User: The target is the archaeal DNA-directed RNA polymerase subunit Rpo11: MEIETKKNEKDYLEIEIKGEDVGFAQALKELLFEDKDVEFAACRMDHPQAANPVLIIRTKKGSPMFALKNALKKLRKEAADFKDELKAAKKPKK

The starting antibody Fv, numbered sequentially along each chain, with H: and L: marking its residues and the target's left unprefixed, is: VH: QVQLVQSGAEVKKPGSSVKVSCKASGYTFTSGDINWVRQAPGQGLEWMGWIIPLFGVVYYNPKFKGRVTITADKSTSTAYMELSSLRSEDTAVYYCARGDGDDDDDYWGQGTTVTVSS VL: DIVMTQSPDSLAVSLGERATINCRSSQSLLYSDGILRLEWYQQKPGQPPKLLIYKASTRASGVPDRFSGSGSGTDFTLTISSLQAEDVAVYYCFHDYNFPETFGGGTKVEIK

This is the structural model for those sequences.
């Protein structure tokens, strides 16, 4: 995964997410909605055929990059928990 | 045992660059964040920036914007901090640290002394 | 940027007596999830910093009970209830409420 900043303002951030599908950007958007300092989060595609998803974040207070940090940390934890669940499900039962 | 082992001391001339390494062991490198903190002789601690190695996302303290580059190499479990256009006031000990304000995880490298002199 | 102002810059305290260190932030550190984003670090000469307190009042593992953190909003206190010789250090407050994250200027604690 690679993130490219398209706009970075005091309370507004646009990032392009490369190497991931729109489902990844949607998951980040949902985690951002859990942050009460986030006023608005959206995910869009600038080109219908081959665009990378663009994640948009506006905050009421604090920096959008900090909100993104918190969402990424949550996503990392969820991915780790899911991986552990898959290992448990694959173990044979006697 | 979690360890962060940093590269050795450096002596640099003004206008040059320095790249400090921070090799992690004893935990899954992509499970945590890395912060960079410096301390000039006799002075306080100064936060330089942060990276989340799993995703490659960085943030730089605006005081250093344009001079600091923070990267991570997942294949070697190593984070790097590069400071360019060095000046005498950049003489400091540079630390990497893994920590999460949500729990008591707190691991620091041993520090790397960078001396900038003519 | 959030400015973290510590007081005093230094203090000398008799062995076994109470040391009190104050930290004031230029804005509230109470994050929207109800967590105070304030940490205290101890640094002894020649060593990296060590976490003492996180979330304003929670002691890190292995930190003795004589260390306690308190405060809310913008005013925070680190208290060492009975100063020991090994507590001679510089103490820093630190916030991770937003970017950039910043340290206070430090408070040097010495034995009187």
């Amino acid at each position: 995964m690679e993130i490219e900043t398209k706009k970075n303002e005091k309370d507004y951030l646009e990032i392009e997410i490369k190497g991931e599908d729109v489902g990844f950007a949607q998951a980040l958007k949902e985690l951002l909605f859990e942050d009460k300092d986030v006023e608005f989060a959206a995910c869009r595609m600038d080109h219908p055929q081959a665009a990378n998803p663009v994640l948009i974040i506006r905050t009421k207070k604090g920096s959008p990059m900090f909100a993104l940090k918190n969402a990424l940390k949550k996503l990392r934890k969820e991915a780790a928990d899911f991986k552990d669940e898959l290992k448990a499900a694959k173990k044979p039962k006697k | 045992q979690v360890q962060l082992v940093q590269s050795g001391a450096e002596v640099k001339k003004p206008g040059s660059s320095v790249k400090v390494s921070c090799k992690a062991s004893g935990y899954t490198f992509t499970s945590g964040d890395i912060n960079w903190v410096r301390q000039a002789p006799g002075q306080g601690l100064e936060w330089m920036g942060w990276i989340i190695p799993l995703f490659g996302v960085v943030y730089y303290n605006p005081k250093f914007k344009g001079r600091v580059t923070i990267t991570a190499d997942k294949s070697t479990s190593t984070a790097y901090m590069e400071l360019s256009s060095l000046r005498s006031e950049d003489t400091a000990v540079y630390y990497c640290a893994r920590g999460d304000g949500d729990d008591d995880d707190d691991y620091w490298g041993q520090g790397t002394t960078v001396t900038v002199s003519s | 940027d959030i400015v973290m102002t510590q007081s005093p810059d230094s203090l000398a305290v008799s062995l076994g007596e109470r040391a009190t260190i104050n930290c004031r932030s230029s804005q509230s550190l109470l994050y929207s999830d109800g967590i105070l984003r304030l940490e205290w670090y101890q640094q002894k000469p020649g060593q990296p910093p060590k976490l003492l307190i996180y979330k304003a009042s929670t002691r890190a593992s292995g930190v003795p009970d004589r260390f306690s953190g308190s405060g809310s909003g913008t005013d925070f206190t680190l208290t060492i209830s009975s100063l020991q010789a090994e507590d001679v250090a510089v103490y820093y407050c630190f916030h991770d409420y937003n970017f950039p994250e910043t340290f206070g200027g430090g408070t040097k604690v010495e034995i009187k």

Model: All structures and binding changes here are computational predictions, not experimental observations.

User: H:Ile52 in CDR-H2 rests against the target's Leu72 and Arg76. What does H:I52D do to affinity?

Model: Predicted affinity stays about the same, so the baseline stands. H:Asp52 forms a salt bridge with Arg76, which may offset the lost hydrophobic packing.

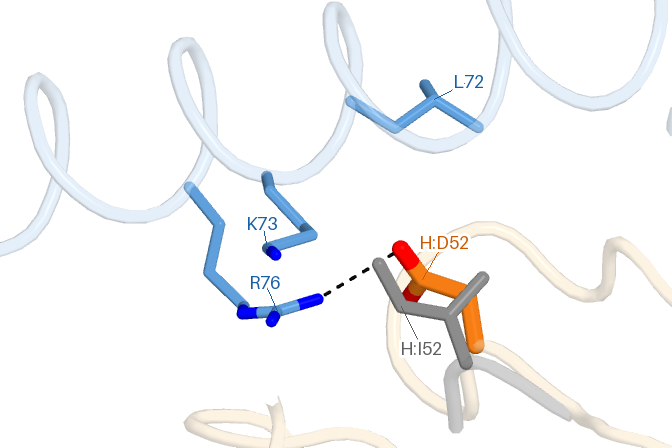
H:I52D near Leu72, Lys73 and Arg76, with the old side chain gray, the new one orange and target residues blue. These views use one predicted model apiece and draw its polar contacts as dashes; the description keeps to bonds found in a majority of the models.

User: L:Asp96 in CDR-L3 only grazes Phe66. Does L:D96E enhance affinity over the baseline?

Model: Yes, predicted affinity is enhanced, and this variant becomes the baseline. L:Glu96 forms salt bridges with Lys69 and Lys73. The extra methylene probably lets the carboxylate reach these lysines, one helical turn apart.

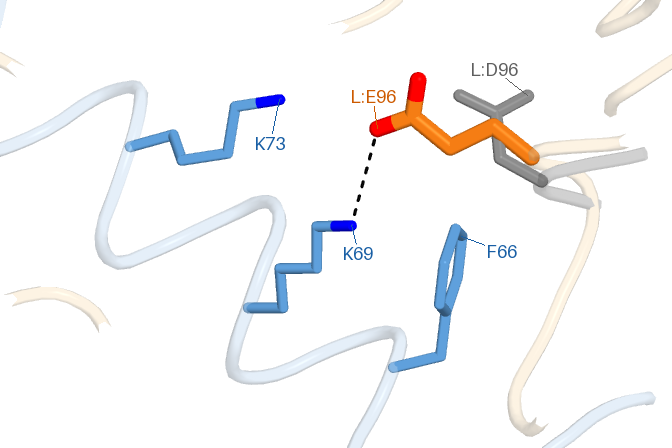
L:D96E with Phe66, Lys69 and Lys73.

User: H:Ser31 makes a backbone hydrogen bond with Arg76, and H:Tyr59 lies against Met65. Predict the consequence of H:S31R/H:Y59R for target engagement.

Model: Probably much weaker engagement. H:Arg31 touches Ala80 and pairs with Asp84 but sits near Lys87, while H:Arg59 contacts Ile3 and Met65. Elsewhere, L:Phe99 leaves Phe66 and L:Tyr97 loses its hydrogen bond to Lys61. Repulsion from Lys87 or a charge on a hydrophobic patch could be responsible; the pair does not separate them.

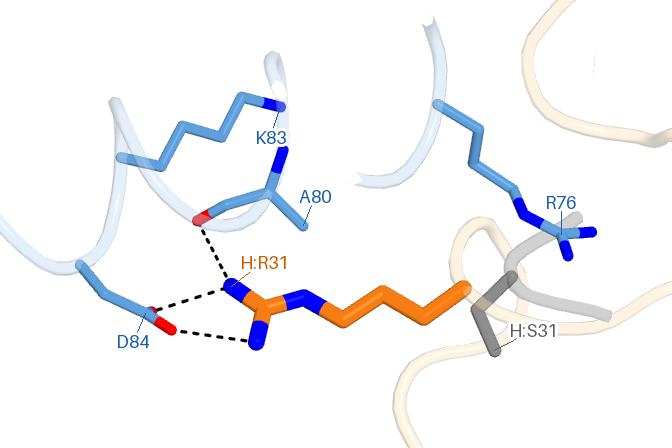
H:S31R with Arg76, Ala80, Lys83 and Asp84.

User: Does H:Y59T, replacing only that ring against Met65, make a better or a worse binder?

Model: A worse binder, by prediction. H:Thr59 still touches Met65, but H:Phe55 trades Leu75 for Ile3 and H:Ile52 loses Arg76. A small, branched side chain may support CDR-H2 packing less well than tyrosine.

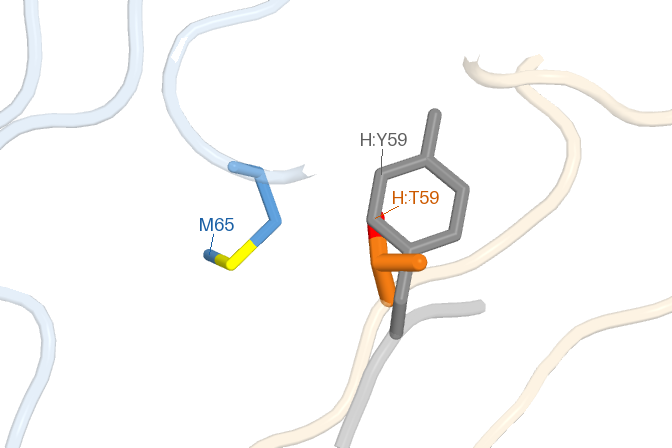
H:Y59T with Met65.

User: H:Gly32 in CDR-H1 has only marginal contact with Arg76. Is H:G32P predicted to bind more strongly?

Model: No, it is predicted to bind far more weakly. Proline makes similarly faint contact, and H:Ile52 loses Arg76. The contacts hardly explain so large a drop; proline's constrained backbone may distort the loop.

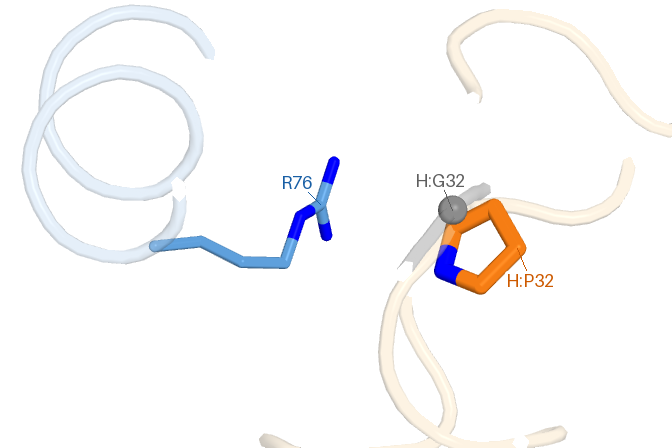
H:G32P with Arg76.

User: H:Y59H swaps the tyrosine against Met65 for another ring. What does it do to affinity?

Model: It reduces predicted affinity. H:His59 keeps the Met65 contact, but its neighbors rearrange, with H:Phe55 losing Leu75 and L:Phe99 losing Lys69. As with threonine, merely touching Met65 seems insufficient, and tyrosine's larger aromatic face may matter.

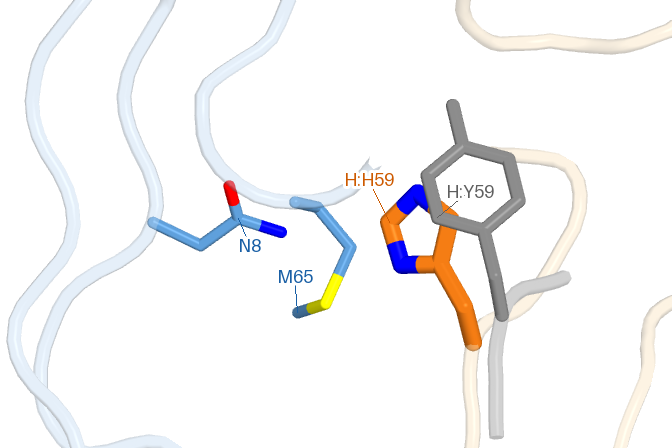
H:Y59H with Asn8 and Met65.

User: H:Phe55 nestles among Met1, Phe24, Leu72, Leu75 and Arg76. Does H:F55D show enhanced affinity?

Model: No, computed affinity is greatly diminished. The variant cannot be placed reliably, so its contacts are unknown. A short, charged side chain is probably a poor substitute for a ring in this largely hydrophobic pocket.

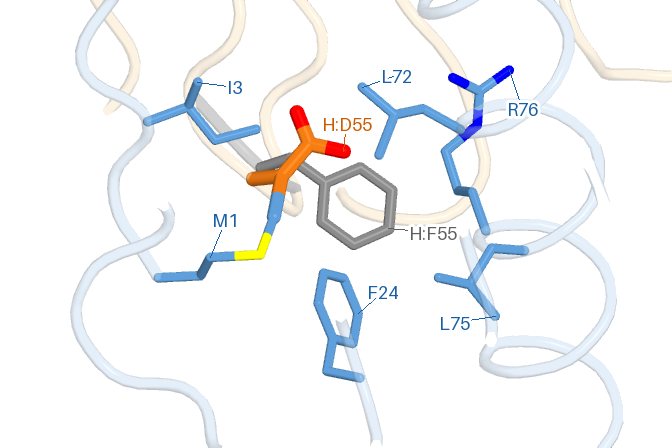
H:F55D with Met1, Ile3, Phe24, Leu72, Leu75 and Arg76.

User: H:Asp100 in CDR-H3 forms a salt bridge with Lys73. L:Tyr31 in CDR-L1 touches Phe66 and hydrogen-bonds to Asp35 and Asn70. Predict how H:D100S/L:Y31L affects engagement.

Model: Weaker engagement is expected. H:Ser100 has no stable target contact, and L:Leu31 lies against Asp37 and Lys61 instead. L:Ser32 gains hydrogen bonds to Asp37, but the salt bridges from H:Asp33 to Arg76 and L:Glu96 to Lys69 disappear. The polar losses plausibly outweigh the gains, though neither mutation can be singled out.

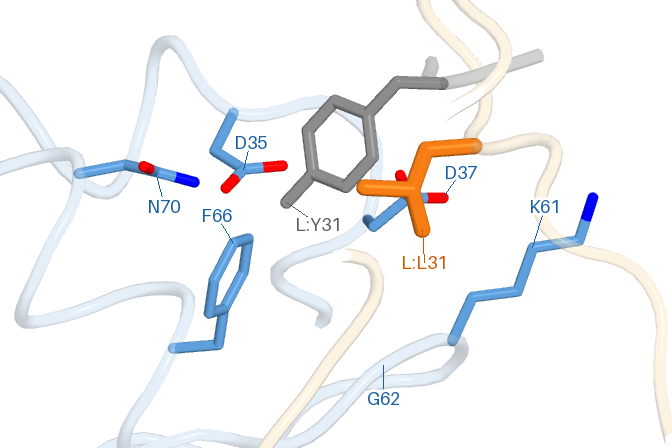
L:Y31L with Asp35, Asp37, Lys61, Gly62, Phe66 and Asn70.

User: L:Ser32 brushes Asp35, Lys36 and Asp37. Does L:S32R give a better or a worse binder?

Model: A far worse binder is predicted. L:Arg32 forms a salt bridge with Asp35, but L:Tyr31 loses its hydrogen bond to that residue and L:Tyr97 its bond to Lys61. The bulky arginine may win its partner at its neighbors' expense.

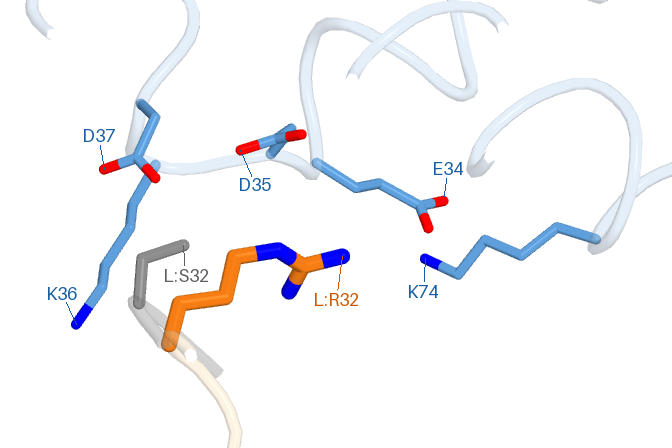
L:S32R with Glu34, Asp35, Lys36, Asp37 and Lys74.

User: H:I52V shortens the isoleucine against Leu72 and Arg76. Is this variant predicted to bind more strongly?

Model: No, modelled binding is much weaker. H:Val52 scarcely reaches Arg76, H:Phe55 loses that residue, and H:Asp100 loses its salt bridge to Lys73, which now lies near the positive L:Arg37. Valine apparently gives up packing without the compensating charge that aspartate offers.

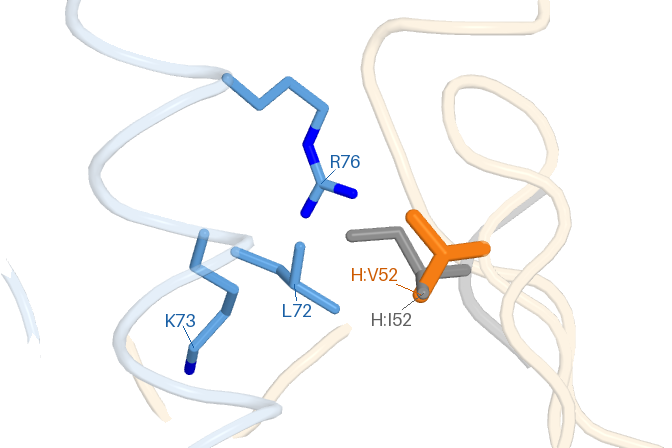
H:I52V with Leu72, Lys73 and Arg76.

User: H:D100N neutralizes the aspartate paired with Lys73. What does that do to affinity?

Model: It leaves predicted affinity about level, and the baseline is unchanged. H:Asn100 makes no lasting target contact, but H:Asp33 picks up a salt bridge with Lys73, perhaps covering the loss.

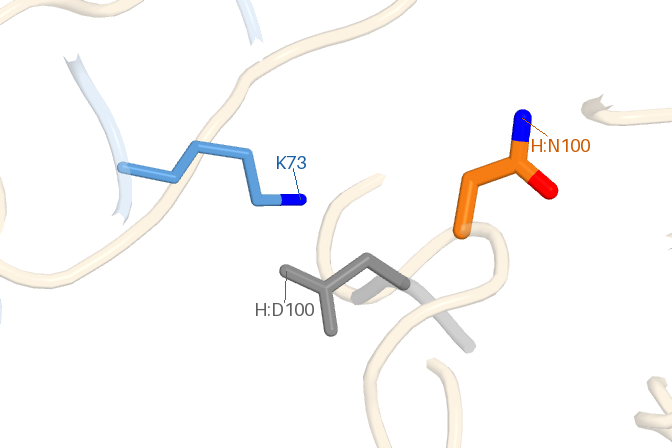
H:D100N with Lys73.

User: L:S32G removes the small side chain skimming Asp35, Lys36 and Asp37. Is affinity enhanced?

Model: No, predicted affinity is diminished. L:Gly32 just grazes Lys36, and the hydrogen bonds from L:Tyr31 to Asn70 and L:Tyr97 to Lys61 vanish. Serine may hold a loop arrangement that glycine loosens and arginine crowds.

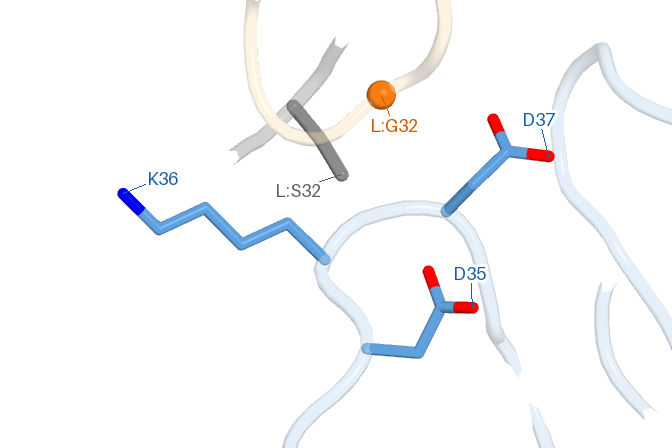
L:S32G with Asp35, Lys36 and Asp37.

User: H:Gly32 hardly contacts Arg76, while L:Tyr31 meets Asp35, Asn70 and Phe66. Predict the consequence of H:G32S/L:Y31R for engagement.

Model: Stronger engagement is expected, and both mutations join L:D96E in the baseline. H:Ser32 makes a backbone hydrogen bond with Arg76. L:Arg31 forms a salt bridge with Asp37 and lies along Lys61 and Phe66, while H:Asp33 replaces L:Glu96 as the partner of Lys69. Either mutation could supply the gain through its new polar contact.

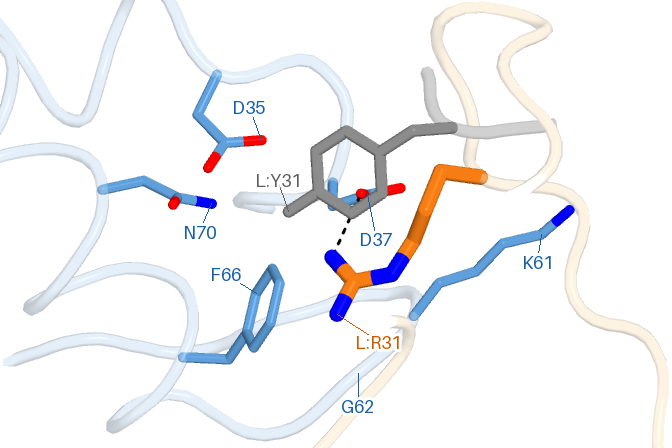
L:Y31R with Asp35, Asp37, Lys61, Gly62, Phe66 and Asn70.

User: L:Asn98 in CDR-L3 sits against Gly62 and Ser63, hydrogen-bonding to that serine's backbone and side chain. Does L:N98V make a better or a worse binder?

Model: A much worse one, in the prediction. L:Val98 only skims Gly62 and Phe66. Its side chain cannot form hydrogen bonds, so it probably loses the hold on this target loop.

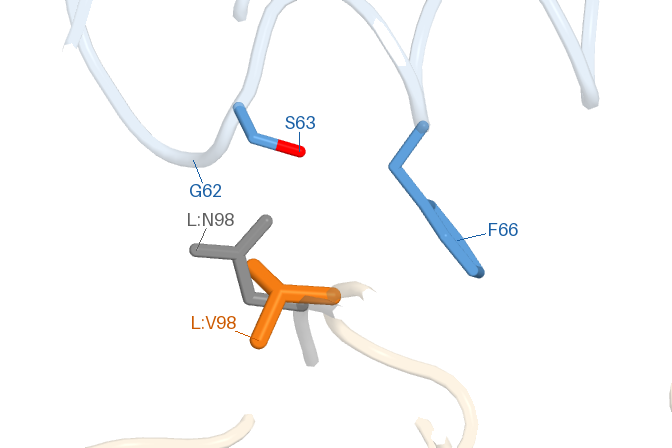
L:N98V with Gly62, Ser63 and Phe66.

User: H:F55Y adds a hydroxyl to the ring among Met1, Phe24, Leu72, Leu75 and Arg76. Is it predicted to bind more strongly?

Model: No, it is predicted to bind more weakly. H:Tyr55 gains packing and a backbone-to-backbone hydrogen bond with Ile3 but leaves Leu75 and Arg76. The hydroxyl may displace the ring, consistent with a pocket that disfavors polar groups.

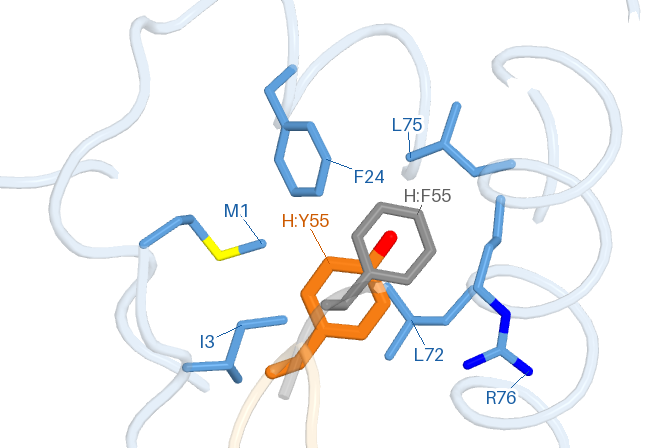
H:F55Y with Met1, Ile3, Phe24, Leu72, Leu75 and Arg76.

User: Returning to L:Asn98, which touches Gly62 and bonds to Ser63, what does L:N98D do to affinity?

Model: It raises predicted affinity and enters the baseline. L:Asp98 preserves the packing and hydrogen bonds, and L:Arg31 gains a bond to the Lys61 backbone. Unlike valine, aspartate keeps asparagine's shape, and its charge may make it a stronger hydrogen-bond acceptor.

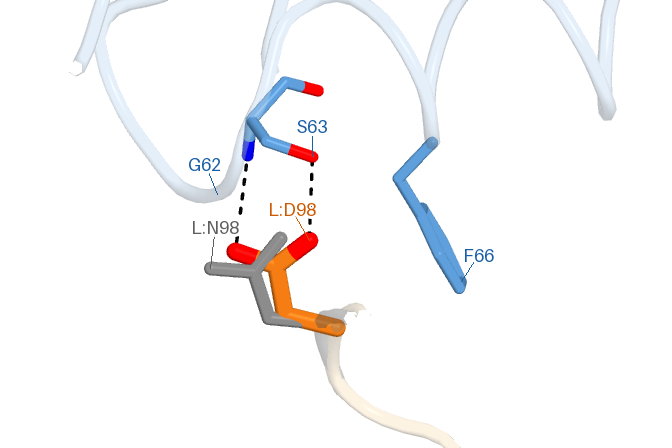
L:N98D with Gly62, Ser63 and Phe66.

User: L:Arg31 now pairs with Asp37, bonds to the Lys61 backbone and touches Phe66. Does L:R31D enhance affinity over the baseline?

Model: No, predicted affinity is comparable, so arginine stays. L:Asp31 has no persistent target contact, but H:Asp100 bridges to Lys73 and H:Ile52 contacts Lys73 and Arg76. These heavy-chain gains may compensate, or the arginine may contribute less than its contacts suggest.

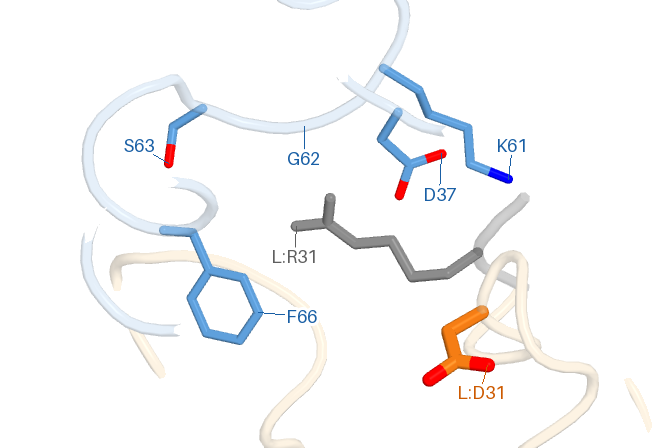
L:R31D with Asp37, Lys61, Gly62, Ser63 and Phe66.

User: Which design is best overall?

Model: The variant carrying H:G32S/L:Y31R/L:D96E/L:N98D is predicted to bind far better than the starting Fv, with a confidently modelled interface: VH: QVQLVQSGAEVKKPGSSVKVSCKASGYTFTSSDINWVRQAPGQGLEWMGWIIPLFGVVYYNPKFKGRVTITADKSTSTAYMELSSLRSEDTAVYYCARGDGDDDDDYWGQGTTVTVSS VL: DIVMTQSPDSLAVSLGERATINCRSSQSLLRSDGILRLEWYQQKPGQPPKLLIYKASTRASGVPDRFSGSGSGTDFTLTISSLQAEDVAVYYCFHEYDFPETFGGGTKVEIK

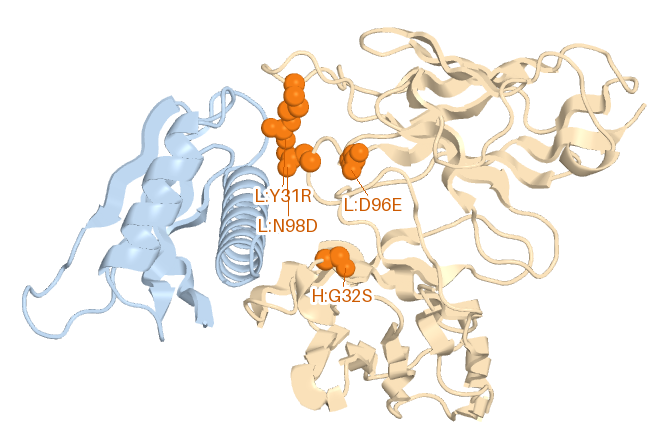
The final complex, with the target pale blue, the binder pale orange and side chains that differ from the start as orange spheres.

User: What does this target want from a binder?

Model: The predictions favor a hydrophobic center on the target's helical face: phenylalanine at H:55 in the pocket around Phe24, Leu72 and Leu75, isoleucine at H:52 against Leu72, and tyrosine at H:59 on Met65. H:Trp50, H:Leu54, H:Val57 and L:Phe99 complete this surface, though no variant tests them.

Around it, they favor aspartate at L:98 to bond with Ser63, serine at L:32 beside Asp37, and glutamate at L:96 near the helix lysines, although its salt bridges do not persist in the final model. H:Ser32 and L:Arg31 are favored as a pair. Aspartate is tolerated at L:31 or H:52, as is asparagine at H:100.

They disfavor polar groups at H:55, smaller side chains at H:59, valine at H:52 or L:98, proline at H:32, arginine or glycine at L:32, and arginines together at H:31 and H:59. A new salt bridge does not ensure better predicted binding, so weigh it against the packing and hydrogen bonds it displaces.